# Reading a nanobody interface on a TetR-type protein

The surface this nanobody covers is largely helical, with neighbouring loops, and belongs to a bacterial transcriptional regulator containing a TetR C-terminal Firmicutes-type domain. All structures and binding outcomes here are computed, not measured.

Target sequence (possibly one domain of the protein): MIEQFRNQELAQLHSRMNYDDILKFFAGMIEFMIREKILKKGNPELMAAQLALPVTAWINLCDREPSREEEAMGLIEKHVKQFFEIYKR

Starting nanobody: QVQLQESGGGTVQPGGSLKLSCSAAPETTSGLFQMGWFRQAPGQEREFVAGILWLVNVAYYADSVKGRFTISRDNAMNAVYLQMNSVKAEDTAVYYCAASSGYKPSRSESYFAYWGQGTQVTVSS

Co-folded model of the target and the binder:
């Protein structure tokens, strides 16, 4: 069951990896979940972009405007939950 | 270095239930990518039972246990559990907790670098 996303671990991953590595990582994870019939069939690279790019944008917002960190983390959490709600099989 | 410790093994009747626990030291869990349970019956190769992708909290199972076993994690306790329901004689084995910090999800034991010592589960009348 896909219930929770670890915002702290996601932020740490984004800070340590470049853009291409982040997309490749999530595409591999999504491809695995599609094979395991956890997620609906789809294009893993596009699904990875749909998941990861908004998160990257909100992490960058925190870097530019630290006073908005709580807002950005809340949006990340809601976004990730909605992504898995939409794509769960 | 990740240190894993299993508990909860024992004897259970067919059709019964048992819950296994696996804890990791708090300072070692920040790098984990997936955790899982494997089992080995006498004279058999070690086989995958259940796994969980740590980052997204997604569970996956071997066909032989799907619908009977549930893997879960406790966000606060750095622990992973295996709830075993409707157990059968074929579930008798030593159960091992395993973990990986690698970024590739897999059912293969070769992708799990860290292992506990194992806990015996015996299903008998």
């Amino acid at each position: 069951m896909i219930e929770q996303f670890r915002n702290q671990e996601l932020a740490q991953l984004h800070s340590r990896m470049n853009y291409d590595d982040i997309l490749k990582f999530f595409a591999g994870m999504i491809e695995f979940m599609i094979r395991e019939k956890i997620l609906k069939k789809g294009n893993p690279e596009l699904m990875a972009a749909q998941l990861a790019l908004p998160v990257t944008a909100w992490i960058n917002l925190c870097d530019r405007e630290p006073s908005r960190e709580e807002e950005a983390m809340g949006l990340i959490e809601k976004h990730v939950k909605q992504f898995f709600e939409i794509y769960k099989r | 270095q990740v240190q894993l410790q299993e508990s909860g093994g024992g004897t259970v009747q067919p059709g019964g239930s048992l819950k296994l626990s696996c804890s990791a030291a708090p300072e070692t869990t920040s790098g984990l990518f997936q955790m899982g349970w494997f089992r080995q019956a006498p004279g058999q190769e070690r086989e995958f039972v259940a796994g969980i992708l740590w980052l997204v909290n997604v569970a996956y199972y071997a066909d032989s246990v799907k619908g009977r076993f549930t893997i879960s994690r406790d966000n606060a306790m750095n622990a992973v559990y295996l709830q075993m329901n409707s157990v059968k004689a074929e579930d008798t084995a030593v159960y091992y907790c395993a973990a990986s910090s690698g970024y590739k999800p897999s059912r293969s034991e070769s992708y799990f670098a860290y292992w506990g010592q194992g806990t015996q589960v015996t299903v008998s009348s």

Numbering is sequential along each chain, without an antibody scheme. At the start, the binder's CDR2 loop lies across hydrophobic target residues including Phe25, Met29, Phe32 and Met33, with CDR1 and CDR3 alongside. Every mutation is made in the incumbent, the best binder so far, and judged against it.

## Design 1

How does tryptophan in place of Pro105 stack up against the incumbent?

Result: Ahead in predicted binding. This CDR3 proline touches only the target's Phe32. The broad indole ring also covers Phe25, Gly28 and Met29, and the backbone now hydrogen-bonds to the target's Arg35. Either change could help. This becomes the incumbent.

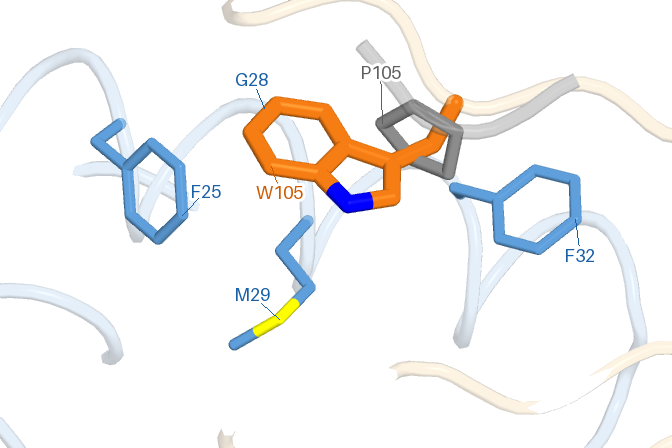
Tryptophan (new, orange) in place of Pro105 (old, gray), with the target's Phe25, Gly28, Met29 and Phe32 in blue. Throughout, dashed lines are the polar contacts of just the one model drawn; the description keeps to bonds found in a majority of the models.

## Design 2

Does binding improve with lysine in place of Gly31, leucine in place of Val56, histidine in place of Asn57 and valine in place of Tyr103?

Result: No, predicted binding declines. Leu56 adds contact with the target's Met33, but His57 trades a hydrogen bond to the target's Gln4 backbone for one to Arg6, and Val103 loses the target's Met17. Position 31 makes no lasting contact either way. No single cause is isolated, and the incumbent stays.

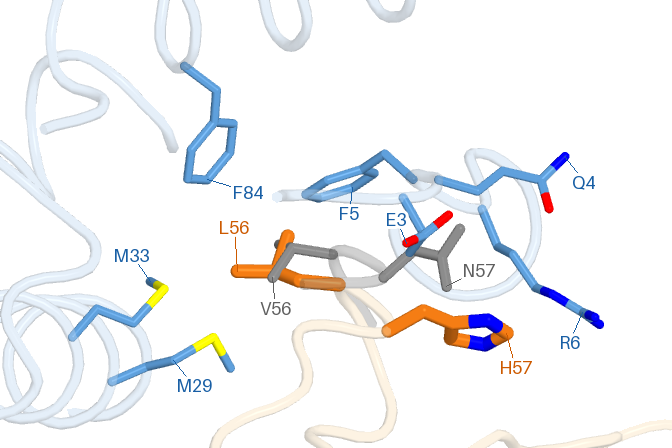
Leucine in place of Val56 and histidine in place of Asn57, with target residues including Gln4, Arg6 and Met33.

## Design 3

Which way does binding move with tyrosine in place of Phe33 and phenylalanine in place of Val56?

Result: Upward, in the prediction. In CDR2, Phe56 keeps valine's contacts with the target's Phe5, Met29 and Phe84 and extends to Phe26, Leu51 and Val80, apparently filling a hydrophobic pocket more completely. In CDR1, Tyr33 meets the target's Leu13 and Phe25, where the incumbent's phenylalanine has no stable contact. Both mutations are carried forward.

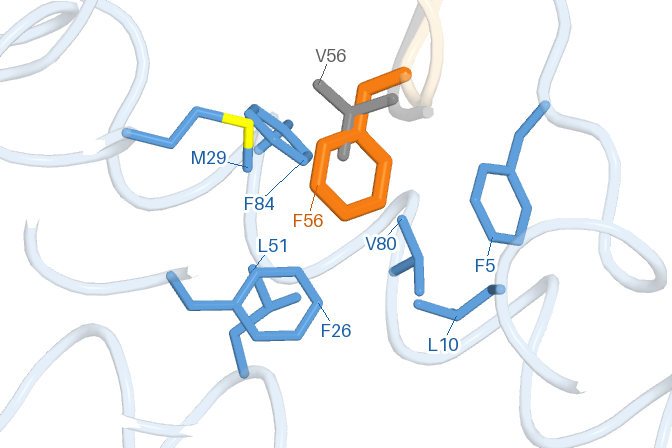
Phenylalanine in place of Val56, with target residues including Phe5, Phe26, Leu51, Val80 and Phe84.

## Design 4

How does aspartate in place of Glu109 alter recognition of the target?

Result: Predicted recognition is essentially unchanged. Neither acid makes lasting contact from this CDR3 position, so shortening the side chain probably matters little. Glu109 stays.

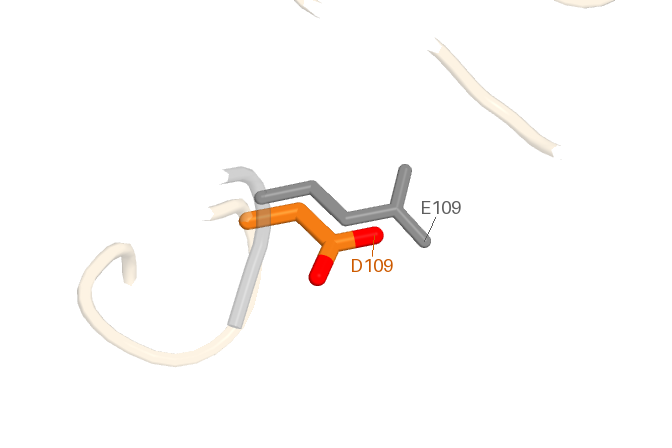
Aspartate in place of Glu109, with no target residue near enough to draw.

## Design 5

Is there a binding cost to aspartate in place of Ser30, glutamate in place of Leu55, tyrosine in place of Phe56 and aspartate in place of Tyr60?

Result: Yes, a large predicted cost, and the binder cannot be placed reliably. In the incumbent, Leu55 lies against the target's Glu9, Leu10, Phe25 and Phe26, and Tyr60 against Phe32 and Ile38. Burying acids there, or a hydroxyl in the Phe56 pocket, is plausibly unfavourable. All four mutations are dropped.

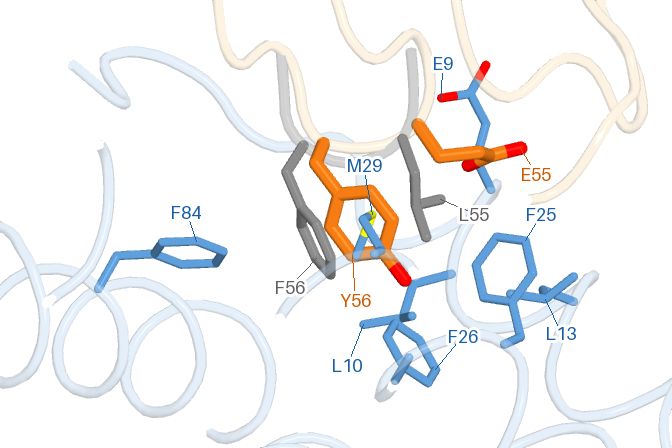
Tyrosine in place of Phe56 and glutamate in place of Leu55, laid onto the earlier pose near the target's Glu9, Phe26 and Phe84.

## Design 6

What happens to binding with glycine in place of Trp105?

Result: Predicted binding stays about level. The ring's contacts vanish, but the backbone hydrogen bond to the target's Arg35 survives, and the binder's Tyr33 gains hydrogen bonds to the target backbone at Phe25 and Met29. Tyr33 may compensate, or the earlier gain may owe more to removing proline than to adding bulk. Trp105 stays.

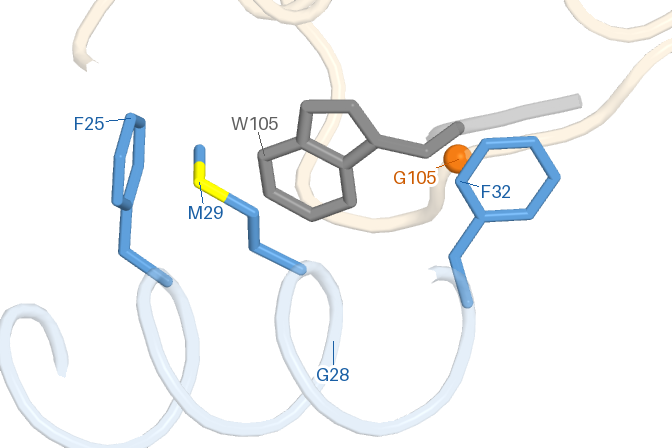
Glycine in place of Trp105, beside the target's Phe25, Gly28, Met29 and Phe32.

## Design 7

How does tyrosine in place of Leu53, with leucine in place of Phe56, compare with the incumbent?

Result: Far behind in predicted binding, with no dependable placement. Leu53 in CDR2 normally nestles against the target's Met29, Phe32 and Met33. Tyrosine may fit poorly there, while leucine may underfill the pocket at position 56. Neither is kept.

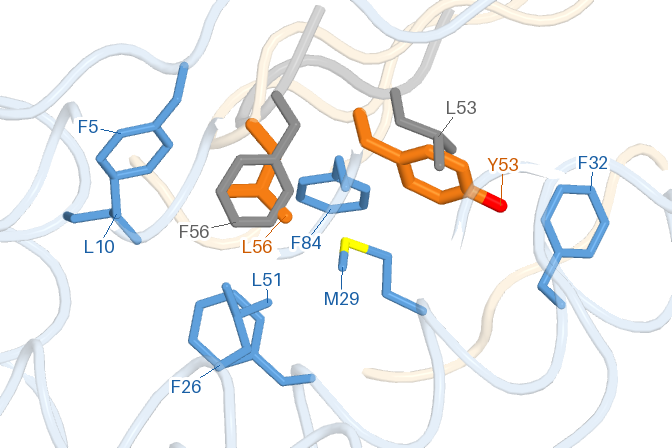
Leucine in place of Phe56 and tyrosine in place of Leu53, with target residues including Phe26, Met29, Phe32 and Phe84.

## Design 8

Does aspartate in place of Tyr103 improve binding?

Result: No, predicted binding is on a par. This CDR3 position loses the target's Met17 but still touches Phe25. Tolerance of a small acid suggests that the aromatic ring contributes little. The incumbent stands.

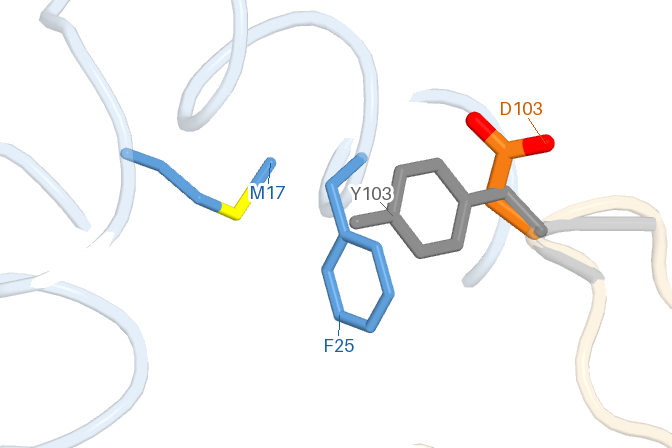
Aspartate in place of Tyr103, near the target's Met17 and Phe25.

## Design 9

In which direction does binding go with tyrosine in place of Leu53 and valine in place of Asn57?

Result: Steeply downward in the prediction, and the binder's position becomes uncertain. The incumbent's Asn57 only grazes the target's Met1 and Gln4. Suspicion therefore falls on Tyr53, shared with Design 7, although neither design isolates it. Both mutations are discarded.

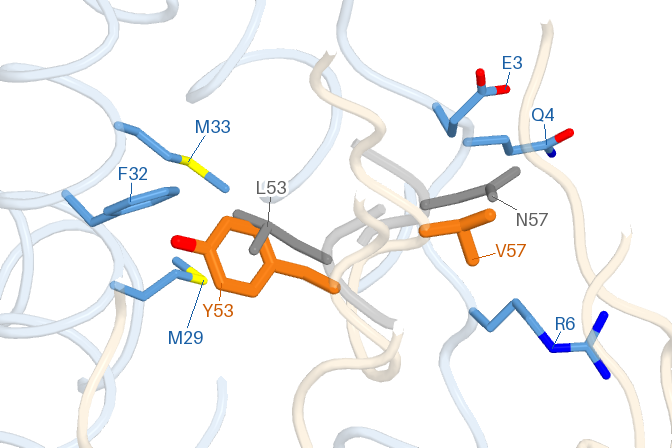
Tyrosine in place of Leu53 and valine in place of Asn57, with target residues including Gln4, Met29, Phe32 and Met33.

## Design 10

What does glycine in place of Tyr33 do to recognition?

Result: Predicted recognition barely changes. Contacts with the target's Leu13 and Phe25 disappear at no clear cost, so the ring seems dispensable here. That points to Phe56 as the likelier source of the gain in Design 3. Tyr33 remains.

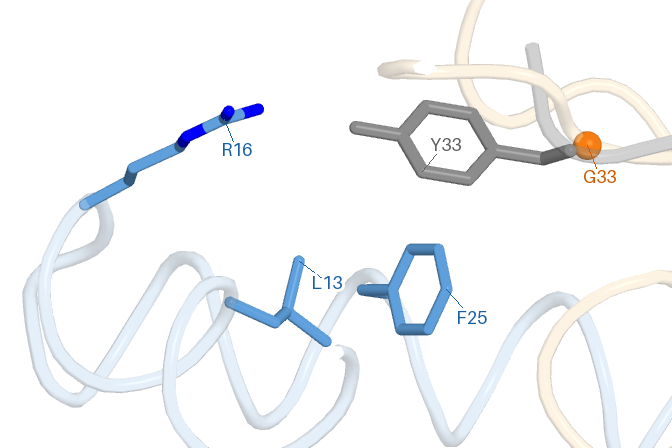
Glycine in place of Tyr33, near the target's Leu13, Arg16 and Phe25.

## Design 11

Does lysine in place of Ser30 cost any binding?

Result: No, predicted binding holds. This CDR1 serine has no stable contact in the incumbent. Lysine brings a positive charge near the target's Arg16, but its flexibility may soften the repulsion. Ser30 stays.

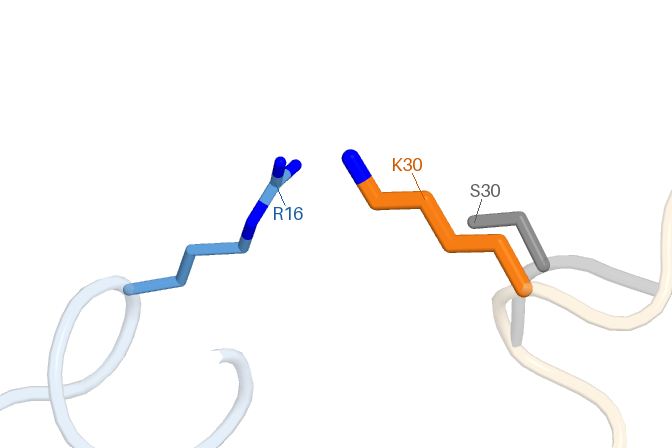
Lysine in place of Ser30, near the target's Arg16.

## Design 12

What becomes of binding with phenylalanine in place of Tyr33, glutamine in place of Tyr60, aspartate in place of Trp105 and phenylalanine in place of Ser106?

Result: Predicted binding deteriorates sharply, leaving no trustworthy pose. The binder's Tyr60 and Trp105 both rest on the target's Phe32, and Ser106 brushes it. Polar replacements and new bulk around that ring may disrupt the fit, but their effects cannot be separated. None is kept.

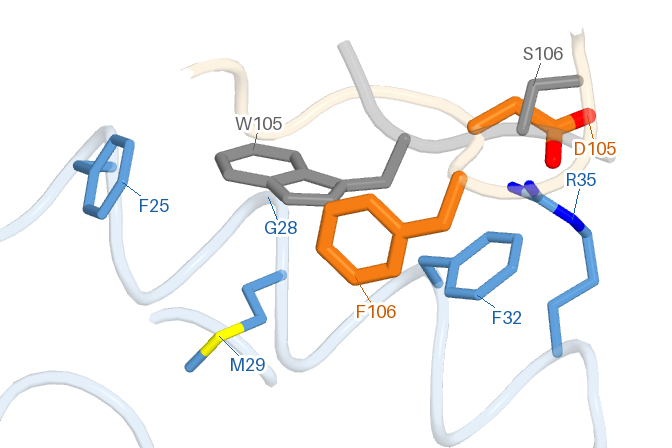
Aspartate in place of Trp105 and phenylalanine in place of Ser106, with target residues including Phe25, Phe32 and Arg35.

## Design 13

Where does methionine in place of Leu53, with leucine in place of Trp105, stand against the incumbent?

Result: Far behind, as modelled. Met53 keeps the target's Met29 and Met33 but loses Phe32. Leu105 retains Met29 and Phe32 while giving up Phe25, Gly28 and the backbone bond to Arg35. Since glycine is tolerated at 105, the lost bond or the poorer fit at 53 seems likelier to matter than the missing indole. The incumbent stays.

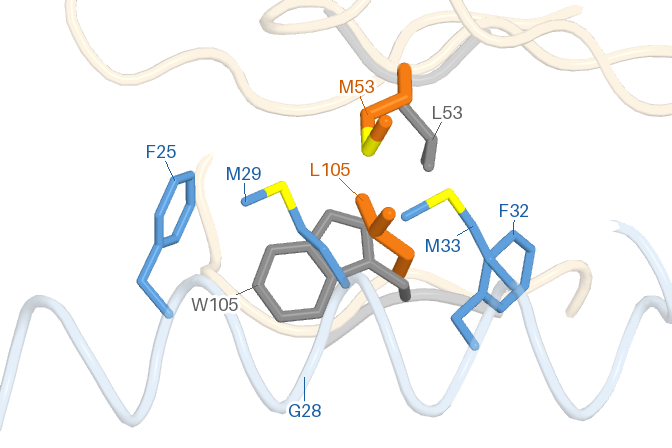
Leucine in place of Trp105 and methionine in place of Leu53, with target residues including Met29, Phe32 and Met33.

## Design 14

Is binding improved by histidine in place of Leu53?

Result: No, predicted binding falls steeply, and no convincing pose emerges. This single mutation shows that position 53 is sensitive by itself. A flat, polar ring probably cannot match leucine's branched hydrocarbon against the target's Met29, Phe32 and Met33. Leu53 stays.

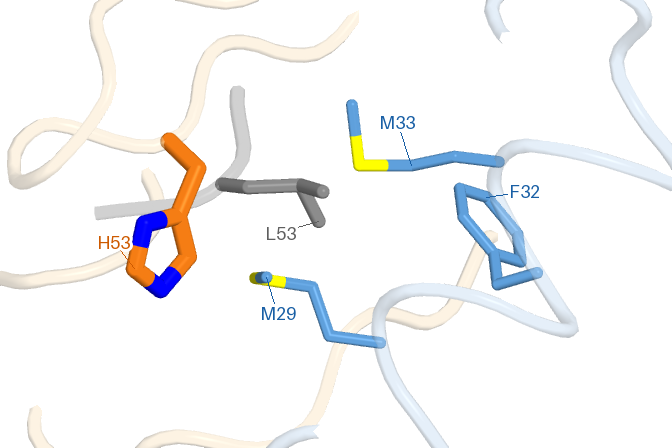
Histidine in place of Leu53, beside the target's Met29, Phe32 and Met33.

## Design 15

Which way does binding shift with phenylalanine in place of Tyr33, isoleucine in place of Trp54, proline in place of Tyr103 and glycine in place of Trp105?

Result: Upward, by prediction. Phe33 lies on the target's Phe25, Gly28 and Met29, surface previously covered by Trp105, while Gly105 preserves the backbone bond to Arg35. Pro103 skims the same helix. Ile54 gives up tryptophan's hydrogen bond to the target's Glu9, and the binder's Ser30 forms one instead. The smaller side chains may let the loops settle together, though none earns individual credit. All four enter the new incumbent.

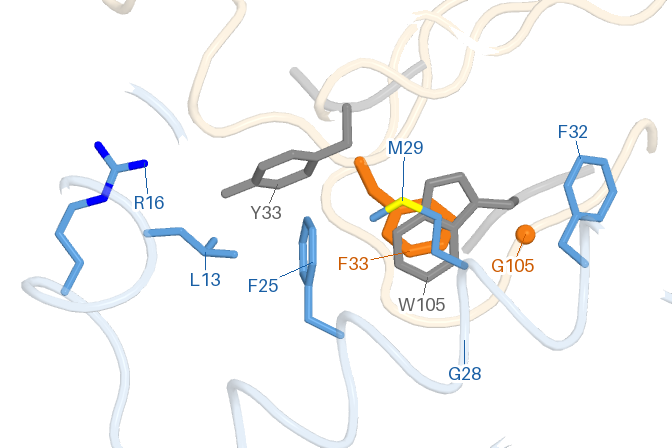
Glycine in place of Trp105 and phenylalanine in place of Tyr33, with target residues including Phe25, Gly28, Met29 and Phe32.

## Design 16

How is recognition affected by tyrosine in place of Phe33 and asparagine in place of Ser108?

Result: Predicted recognition worsens greatly. Tyr33 gains the target's Leu13 but loses Gly28, and the binder's Gly105 no longer bonds to Arg35. Position 108 has no lasting contact either way. Tyrosine is acceptable in earlier designs, so the repacked loops may leave less room for its hydroxyl, or Asn108 may disturb CDR3. Neither is retained.

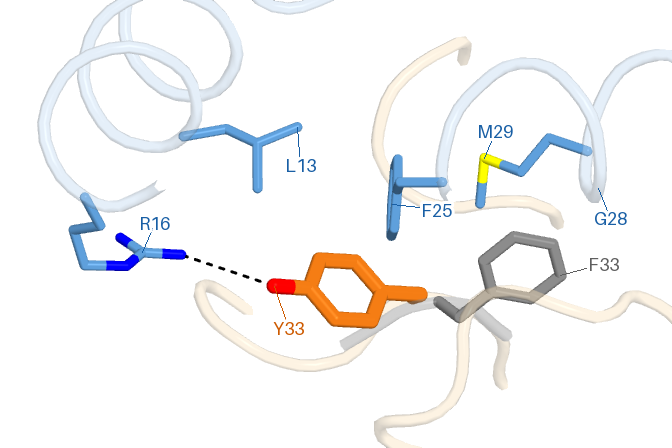
Tyrosine in place of Phe33, with target residues including Leu13, Phe25, Gly28 and Met29.

## Design 17

Is any binding lost with tyrosine in place of Phe33, phenylalanine in place of Leu53, asparagine in place of Leu55 and serine in place of Asn57?

Result: Yes, the predicted loss is large, and the binder shifts. Phe53 keeps leucine's partners, but Asn55 abandons the target's Glu9, Leu10, Phe26 and Met29. Ser57 loses the bond to the target's Gln4 backbone, and Tyr33 holds only Phe25. Weakened CDR2 anchoring is a plausible cause. The incumbent stands.

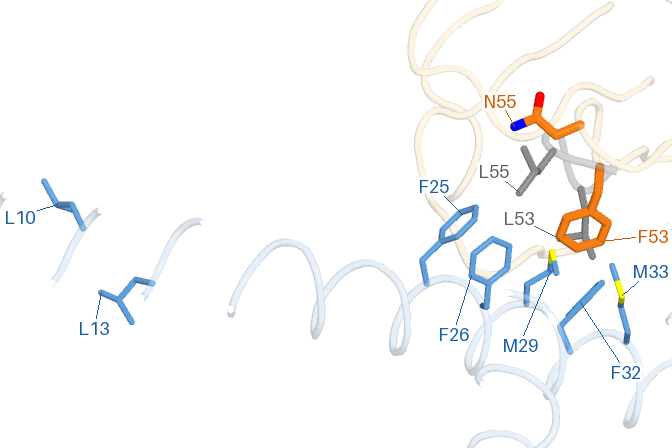
Phenylalanine in place of Leu53 and asparagine in place of Leu55, with target residues including Leu10, Phe26, Met29 and Phe32.

## Design 18

What happens to binding when the binder carries proline in place of Ser106?

Result: Predicted binding deteriorates markedly. Serine only brushes the target's Phe32, and proline makes no lasting contact, yet the pose moves and the binder's Leu53 loses Phe32. Proline's restricted backbone may reshape CDR3 beside Gly105 and Arg107. Ser106 stays.

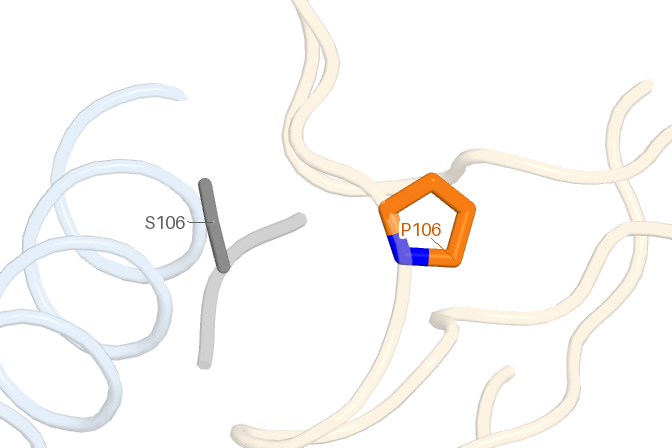
Proline in place of Ser106, with the old binder laid onto the new pose and no target residue near enough to draw.

## Design 19

How does isoleucine in place of Ser30 measure up to the incumbent?

Result: Far behind in predicted binding. Isoleucine cannot reproduce serine's hydrogen bond to the target's Glu9 and only grazes Gln12 and Arg16. Lysine is tolerated in Design 11, before that bond exists, suggesting that this position's importance depends on its neighbours. Ser30 stays.

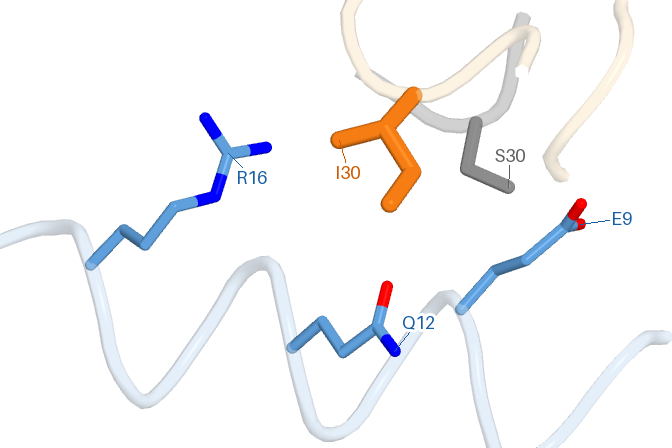
Isoleucine in place of Ser30, near the target's Glu9, Gln12 and Arg16.

## What this target wants from a binder

Design 15 is the best overall, with far better predicted binding than the start and a moderately confident modelled interface. It carries isoleucine in place of Trp54, phenylalanine in place of Val56, proline in place of Tyr103 and glycine in place of Pro105.

Final sequence: QVQLQESGGGTVQPGGSLKLSCSAAPETTSGLFQMGWFRQAPGQEREFVAGILILFNVAYYADSVKGRFTISRDNAMNAVYLQMNSVKAEDTAVYYCAASSGPKGSRSESYFAYWGQGTQVTVSS

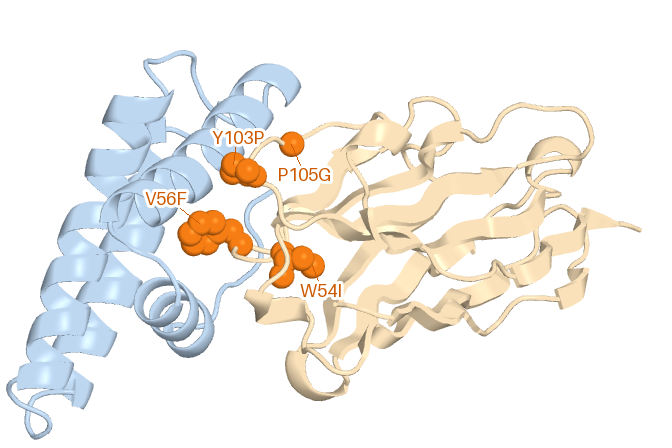
The final complex, with the target pale blue, the binder pale orange and side chains that differ from the start as orange spheres.

The predictions favor a hydrophobic CDR2 core: leucine at 53 against the target's Met29, Phe32 and Met33, leucine at 55 against Leu10 and Phe26, and phenylalanine at 56 in the pocket formed by Phe5, Leu51, Val80 and Phe84. The binder's Val58 and Tyr60 extend this cover. With glycine at 105, phenylalanine at 33 suits the target's Phe25, Gly28 and Met29.

Polar contacts surround that core. The binder's Ser30 hydrogen-bonds to the target's Glu9, Asn57 to the Gln4 backbone, and Gly105, through its own backbone, to Arg35. Salt bridges join the binder's framework Arg73 to the target's Glu9 and its Arg107 to Glu36, though neither arginine is tested by mutation.

The predictions argue against histidine at 53 and, in the final setting, isoleucine at 30 or proline at 106. Other replacements for Leu53, and polar residues at 55, 56 or 60, also look unfavourable, but that evidence comes only from combined mutations.